The target was ribosomal protein S18 acetylase RimI, from bacteria: MTAGQDSQIPTGSRTDGASLNDPQRDMTVSVMLADYHDPVHAKALVDLLDAYASDPAGGGEGLCDDVKRGLIPAMASRPDAFSVLAWECLSEDGGLRPIGLINCFEGFSTFAARPLINVHDVAVLPGYRGRGVAQAMLARVEEEARRRGACKLTLEVLEGNQPAMRLYQREGFAPYSLDPAWGTAVMMQKPL

The starting minibinder had this sequence: SEEERERFKEVVREGMKEYSTSPTPEEALRKLKELLAKVPEGEKNIRKAFDTLIEAAERRIAR

Computed backbone of the complex, before any changes:
């Protein structure tokens, strides 16, 4: 269910030139919890995740067709799952474009006896990176996590993904460690 | 025009805020309709944006 190596999709760079010299239209952006039973939200979540998976940074291969069809129904059946969508309202026609997502799963902290929220996927369309969209989505995740009584957020990120590492550190995430003499936690998997 | 884009941004942000922060989709719908009623008929892109938000709220209510 959780802990995939793809949970930390690169979200963009703080030095993204698009934010400095963008001749494009002004953005009108809103973030909200996704409703898995709204077919417009469901399609947006699949399309955004597929676009990221198709991007070379996300592995270069899109989602398999079975996943495209089954993902949101599966997530909707789980009380521990929720997602955030970011939308831009386009000034040229008033339409709404989905531009980013975060997928989350509720876990449990045994040391605190309280929920935790794992931030599994963070994706922002390339033209929208470096413009605060991921930060806005993470703020909405934090709000929902507090509403659920969670004591912390967790995530997995590749050490070599420096833009994502810098974003998460700025947002208050740090490597997990109990006794520093033993290092920090690593993610391991065993295929079944 | 740039003036039209800035007006779009100001007015539509209010609608998106009401949609995302209202306690229920019924409340969101009511507020969105109130805002739309204040938008002149000639502001077609702004009105289209509100129609889109209203349809989204209506889908939430119908479930």
């Amino acid at each position: 269910m959780t802990a995939g190596q793809d949970s930390q999709i690169p979200t963009g760079s703080r030095t993204d030139g698009a934010s400095l010299n963008d001749p494009q239209r002004d953005m009108t952006v809103s973030v909200m919890l996704a409703d898995y039973h709204d077919p417009v939200h469901a399609k947006a979540l699949v399309d955004l995740l597929d676009a990221y998976a198709s991007d070379p940074a996300g592995g270069g291969e899109g989602l398999c067709d079975d996943v495209k069809r089954g993902l949101i129904p599966a997530m909707a059946s789980r009380p521990d799952a929720f997602s955030v969508l970011a939308w831009e309202c386009l000034s040229e026609d008033g339409g709404l474009r989905p531009i980013g997502l975060i997928n989350c799963f509720e876990g449990f902290s045994t040391f605190a006896a309280r929920p935790l929220i794992n931030v599994h996927d963070v994706a922002v369309l390339p033209g929208y990176r470096g413009r605060g969209v991921a930060q806005a989505m993470l703020a909405r995740v934090e709000e929902e996590a507090r509403r659920r009584g969670a004591c912390k957020l967790t995530l997995e990120v590749l050490e070599g993904n420096q833009p994502a590492m810098r974003l998460y550190q700025r947002e208050g995430f740090a490597p997990y460690s109990l006794d520093p003499a033993w290092g920090t936690a690593v993610m391991m998997q065993k295929p079944l | 025009s740039e003036e039209e884009r800035e007006r779009f941004k100001e007015v539509v942000r209010e609608g998106m805020k009401e949609y995302s922060t209202s306690p229920t989709p019924e409340e969101a719908l009511r507020k969105l309709k109130e805002l739309l009623a204040k938008v002149p008929e000639g502001e077609k892109n702004i009105r289209k944006a509100f129609d889109t938000l209203i349809e989204a709220a209506e889908r939430r209510i119908a479930r």

All structures and outcomes here were computed rather than measured, with each effect resting on how a structure prediction model rated the interface.

The first design, F8L/R59K, was predicted to diminish binding. In the starting binder, Phe8 on helix 1 rested against the target's Cys89, Leu90, Ser91 and Gly94, while Arg59 on helix 3 formed a salt bridge with target Asp38 and touched Val40. The variant could not be placed reliably, so the two effects were inseparable. The starting sequence remained the current lead.

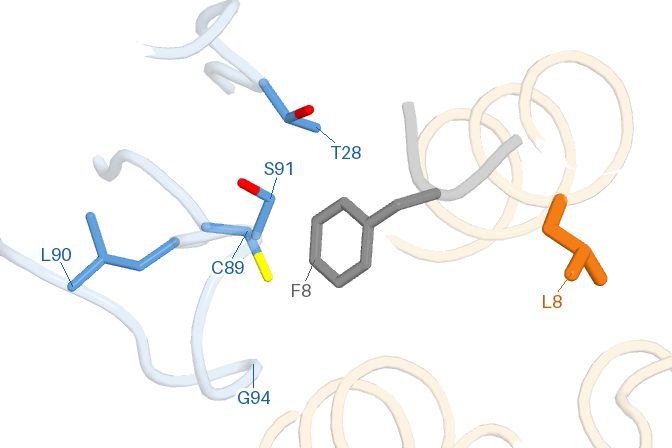
F8L is overlaid on the earlier pose, with the old side chain gray, the new one orange, and target Thr28, Cys89, Leu90, Ser91 and Gly94 blue. Here and below, any dashes link polar atoms that lie close in one sampled model; a bond that most other predictions lack is treated as absent in the text.

With R13H/L29A, the modelled interaction got stronger. On helix 1, Arg13 had hydrogen-bonded to the backbone of target Met27; His13 instead lay against target Gln24 and bonded to its backbone. Binder position 29, on helix 2, had no steady contact either way. Elsewhere, binder Lys9 and Tyr19 gained hydrogen bonds to the target's Asp26 backbone and His41, respectively, suggesting a broader adjustment of the fit. Both changes were carried forward.

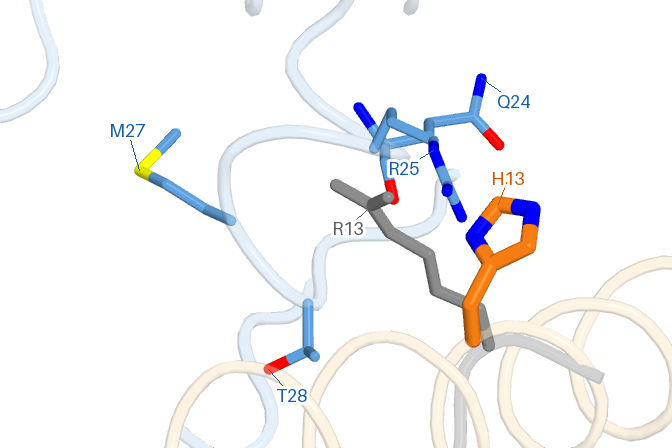
R13H is shown with target Gln24, Arg25, Met27 and Thr28.

G15A/M16L underperformed the current lead in silico. Met16 on helix 1 had reached the target's strand residues Val29, Ser30, Trp87, Cys89 and Leu96. The shorter, branched leucine gained Thr28 but gave up Trp87 and Leu96, and binder Tyr19 lost its bond to target His41. Binder position 15 made no lasting contact, although an indirect effect of the added methyl group was possible.

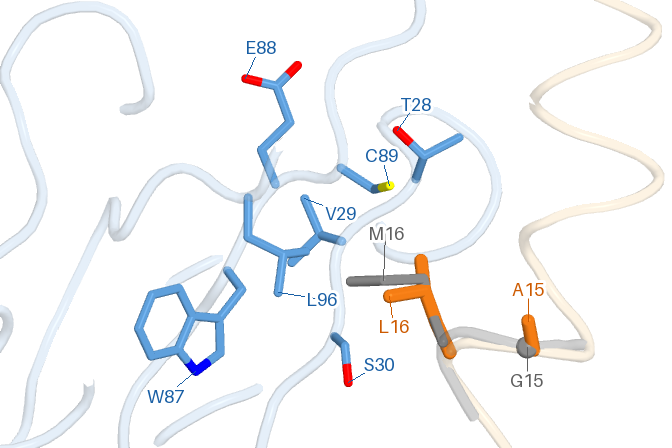
M16L and G15A appear with target residues including Thr28, Ser30, Trp87 and Leu96.

L53E was predicted to diminish binding sharply. Leu53 on helix 3 had sat against target Leu96, and with glutamate there the binder found no dependable placement. Burying a charge against a hydrophobic side chain is costly, which probably explained the loss.

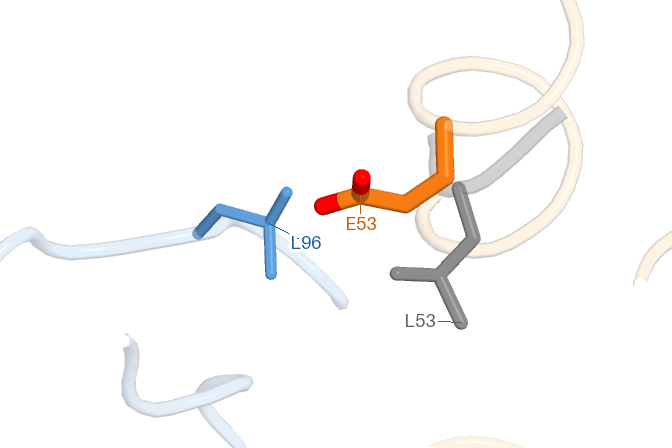
L53E is overlaid on the earlier pose beside target Leu96.

S20R/K48E made the modelled interaction much weaker. Ser20 on helix 1 had hydrogen-bonded to target Ser30 and touched Met32, while Lys48 on helix 3 had only grazed target Asp93 and Gly94. The new complex was too uncertain to inspect. Arginine may have crowded the serine's site, glutamate may have repelled Asp93, or both.

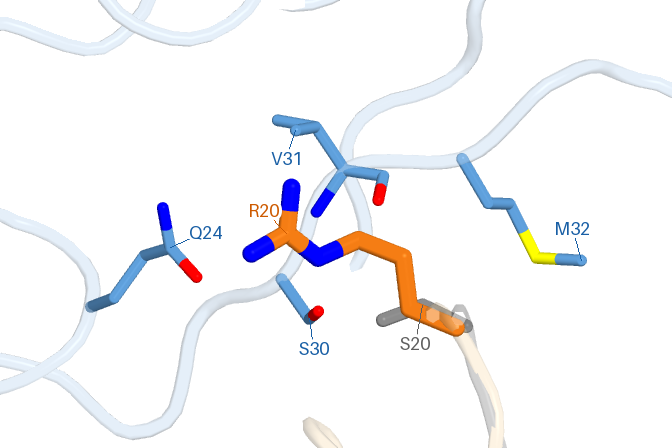
S20R is overlaid on the earlier pose near target Gln24, Ser30, Val31 and Met32.

V12W/H13M underperformed badly in silico. Binder Val12 had nestled against target Thr28 and Cys89, next to the hydrogen bond from binder His13 to the target's Gln24 backbone. No trustworthy arrangement emerged. Tryptophan is far bulkier than valine, and methionine's side chain cannot donate a conventional hydrogen bond, so either change could have been responsible.

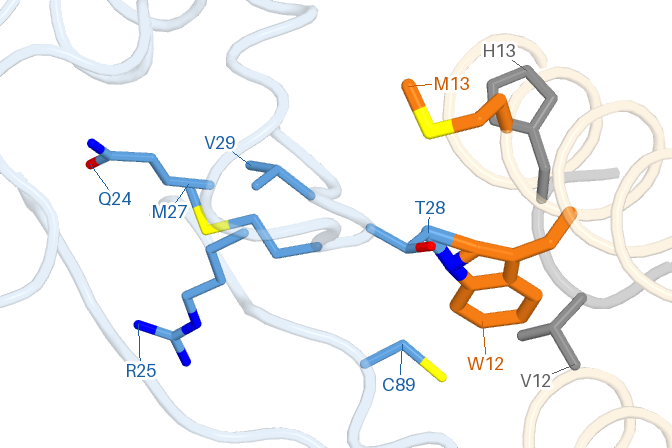
V12W and H13M are shown with target residues including Gln24, Thr28 and Cys89.

For V12S/R60K, the prediction was greatly diminished binding. Serine removed the hydrophobic surface that binder Val12 had offered target Thr28 and Cys89. On helix 3, lysine kept the charge but not the broad guanidinium group of Arg60, which had paired with target Asp35 and leaned on Asp38. The binder's position became uncertain, leaving both explanations open.

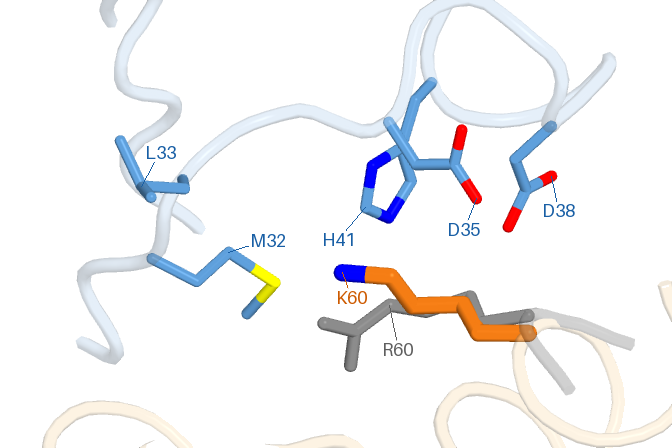
R60K appears with target residues including Asp35, Asp38 and His41.

E6R/M16L was predicted to boost binding, and it became the current lead. Binder Leu16 met target Thr28, Val29, Ser30 and Trp87, while position 6 on helix 1 had no steady partner before or after. Some packing elsewhere was lost, so the contacts did not explain the gain. Because M16L had fared differently alongside G15A, the accompanying changes probably mattered.

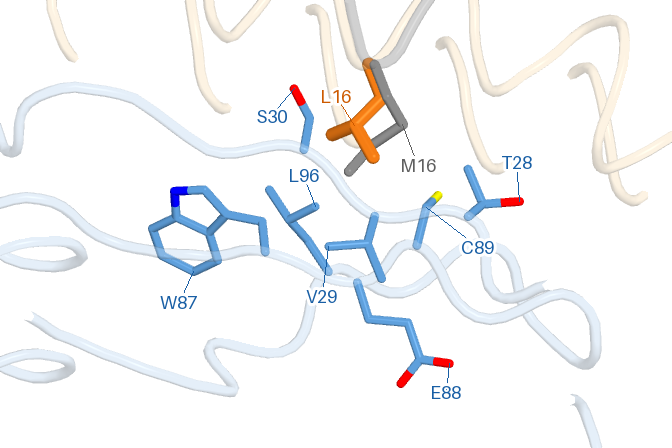
M16L is shown with target residues including Thr28, Val29, Ser30 and Trp87.

The modelled interaction for R5Q/R59L was much weaker. Binder Arg5 had merely brushed target Ser91, whereas Arg59 had held the salt bridge to target Asp38, which leucine cannot make. That missing charge pair seemed the likelier cause, though the changes were not separated and the variant had no reliable placement.

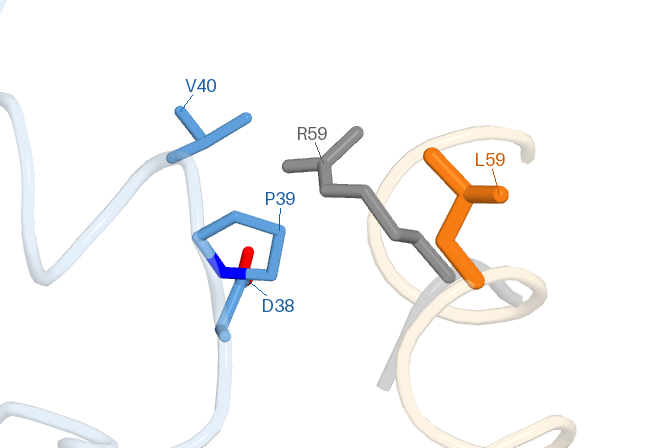
R59L is overlaid on the earlier pose beside target Asp38, Pro39 and Val40.

S20G underperformed by a wide margin in silico. Binder Ser20's hydrogen bond to target Ser30 and its packing against Met32 gave way to glancing contact. Binder Phe8 and Lys9 regained target Thr28, and binder Thr52 regained target Leu96, without making up the difference. The small hydroxyl side chain appeared important, although glycine may also have loosened the helix.

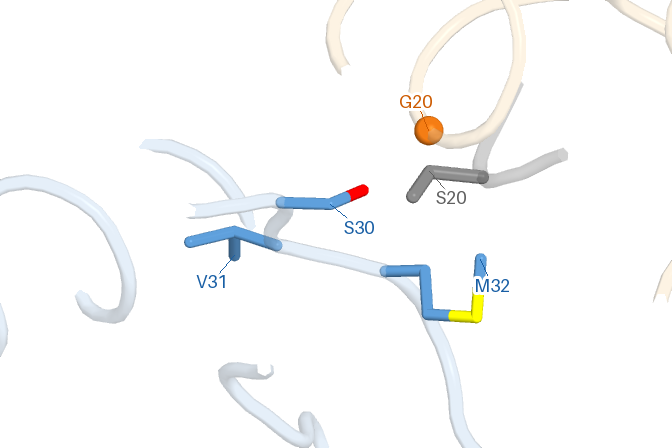
S20G appears with target Ser30, Val31 and Met32.

E14P was predicted to boost binding greatly and was carried forward. Neither glutamate nor proline at this helix 1 position touched the target steadily. However, binder Lys9 gained packing against target Met27 and binder His13 against target Thr28, while binder Glu2 came near the similarly charged target Asp26. Proline tends to bend or break helices, and here it may have reshaped helix 1 to follow the target more closely.

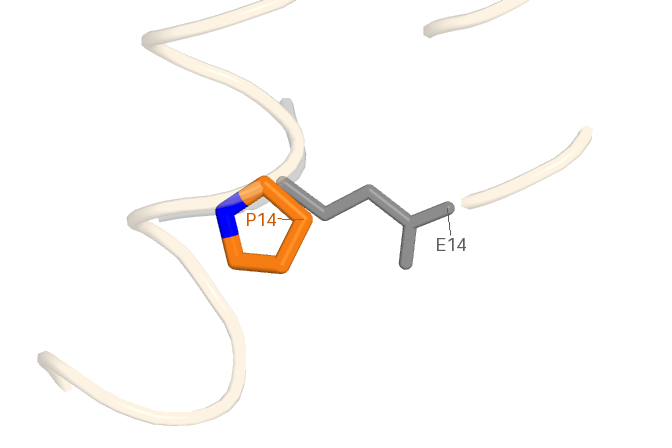
E14P is shown with no target residue close enough to be drawn.

E2R/E10R left the modelled interaction essentially unchanged, and the current lead stayed. Binder Arg2 removed the like-charge pairing with target Asp26 but only skimmed that residue, and binder position 10 had no steady contact in either form. The apparent repulsion may have cost little near the end of the chain.

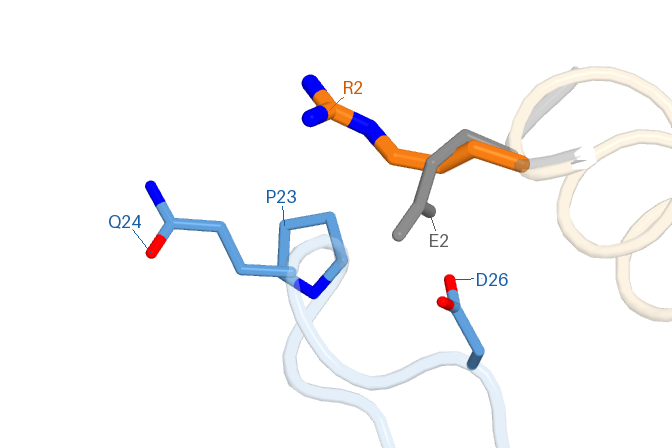
E2R appears with target Pro23, Gln24 and Asp26.

Y19W/K48E made the modelled interaction far weaker. Binder Tyr19 had lain against target Met32 and hydrogen-bonded to His41, while binder Lys48 had sat at the fringe of target Asp93 and Gly94. As with the earlier design containing K48E, no convincing complex formed.

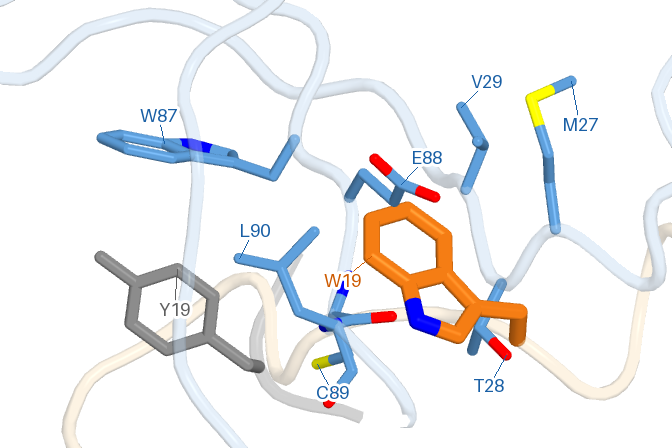
Y19W is overlaid on the earlier pose with target residues including Thr28, Trp87 and Cys89.

Y19W alone underperformed the current lead in silico, though less severely. The binder's tryptophan kept target Met32 and reached Trp87 and Leu96, but the bond to His41 disappeared, and binder Leu16 and Leu53 both lost target Cys89. The larger ring apparently did not repay those losses. The comparison also implicated K48E in the preceding design's steeper fall, plausibly through repulsion from target Asp93.

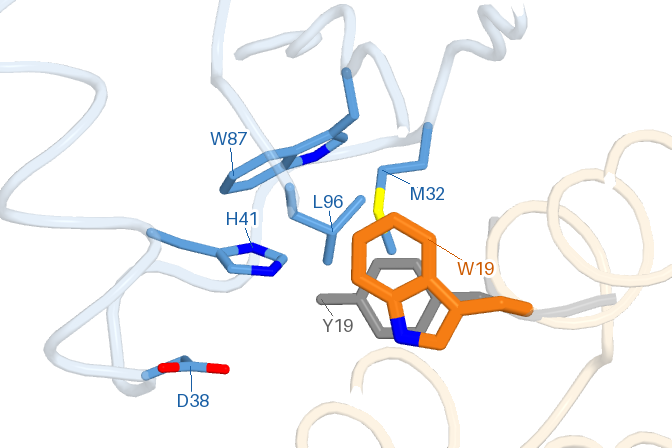
Y19W is shown with target Met32, Asp38, His41, Trp87 and Leu96.

R6E/H13R, which restored two starting residues, was predicted to diminish binding substantially. In the current lead, His13 rested on target Thr28 and hydrogen-bonded to the Val29 backbone; Arg13 bonded to target Gln24 instead. Binder Arg6 had lightly touched target Asp26, whereas Glu6 had no steady contact. Binder Lys9 also lost Asp26, and binder Leu53 lost target Cys89. Either the redirected hydrogen bond or the reversed charge could have disturbed the fit.

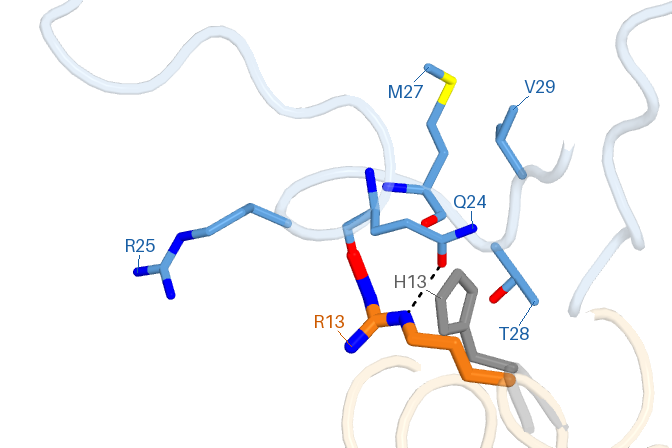
H13R appears with target Gln24, Arg25, Met27, Thr28 and Val29.

R5G/F8H underperformed heavily in silico. Binder Arg5 had by then settled against target Asp26, and binder Phe8 still covered target Cys89, Leu90, Ser91 and Gly94. The variant could not be positioned with confidence. Glycine may have destabilized helix 1, and the smaller, more polar histidine may have suited the phenylalanine's patch poorly.

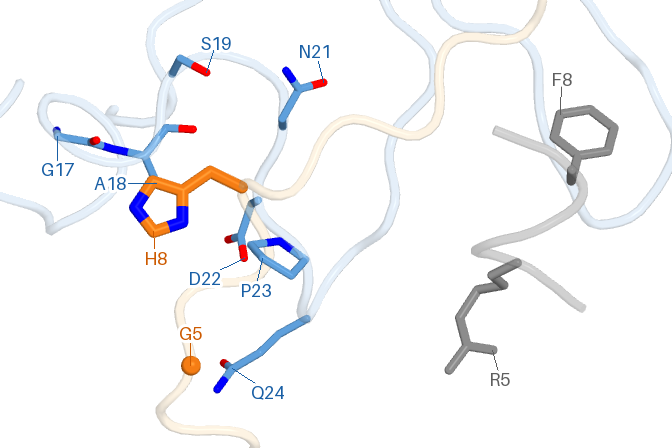
F8H and R5G are overlaid on the earlier pose with target residues including Asn21, Asp22, Pro23 and Gln24.

The best design overall carried E6R/R13H/E14P/M16L/L29A, had a confidently predicted interface, and far outperformed the starting binder in silico: SEEERRRFKEVVHPGLKEYSTSPTPEEAARKLKELLAKVPEGEKNIRKAFDTLIEAAERRIAR

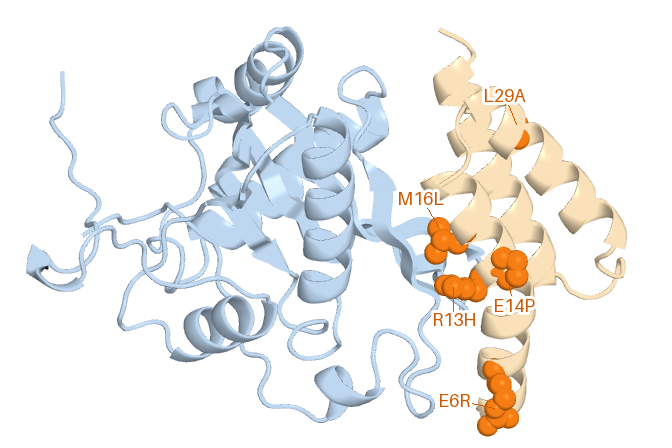
The whole final complex shows the target in pale blue and the binder in pale orange, with side chains that differ from the start as orange spheres.

Taken together, the predictions favored a binder that laid helix 1 along the target's strands and neighboring loops. That helix offered an aromatic Phe8 and a compact, hydrophobic Val12 near target Cys89, His13 for the target's Val29 backbone, and a nonpolar residue at position 16. Single changes supported Tyr19, with its hydrogen bond to target His41, and especially Ser20, with its bond to target Ser30. Pro14 gave the largest predicted gain, apparently indirectly.

On helix 3, the predictions favored hydrophobic Leu53 against target Leu96, with Arg59 and Arg60 facing target Asp38 and Asp35, respectively. Binder Asn45 bonded to the backbone of target Ser91 and Glu92 but was never varied, and the evidence for binder positions 8, 12, 13, 16, 59 and 60 came only from paired changes. The predictions argued most clearly against giving the binder a negative charge at position 53 or, probably, 48, removing the side chain at 20, or enlarging the ring at 19.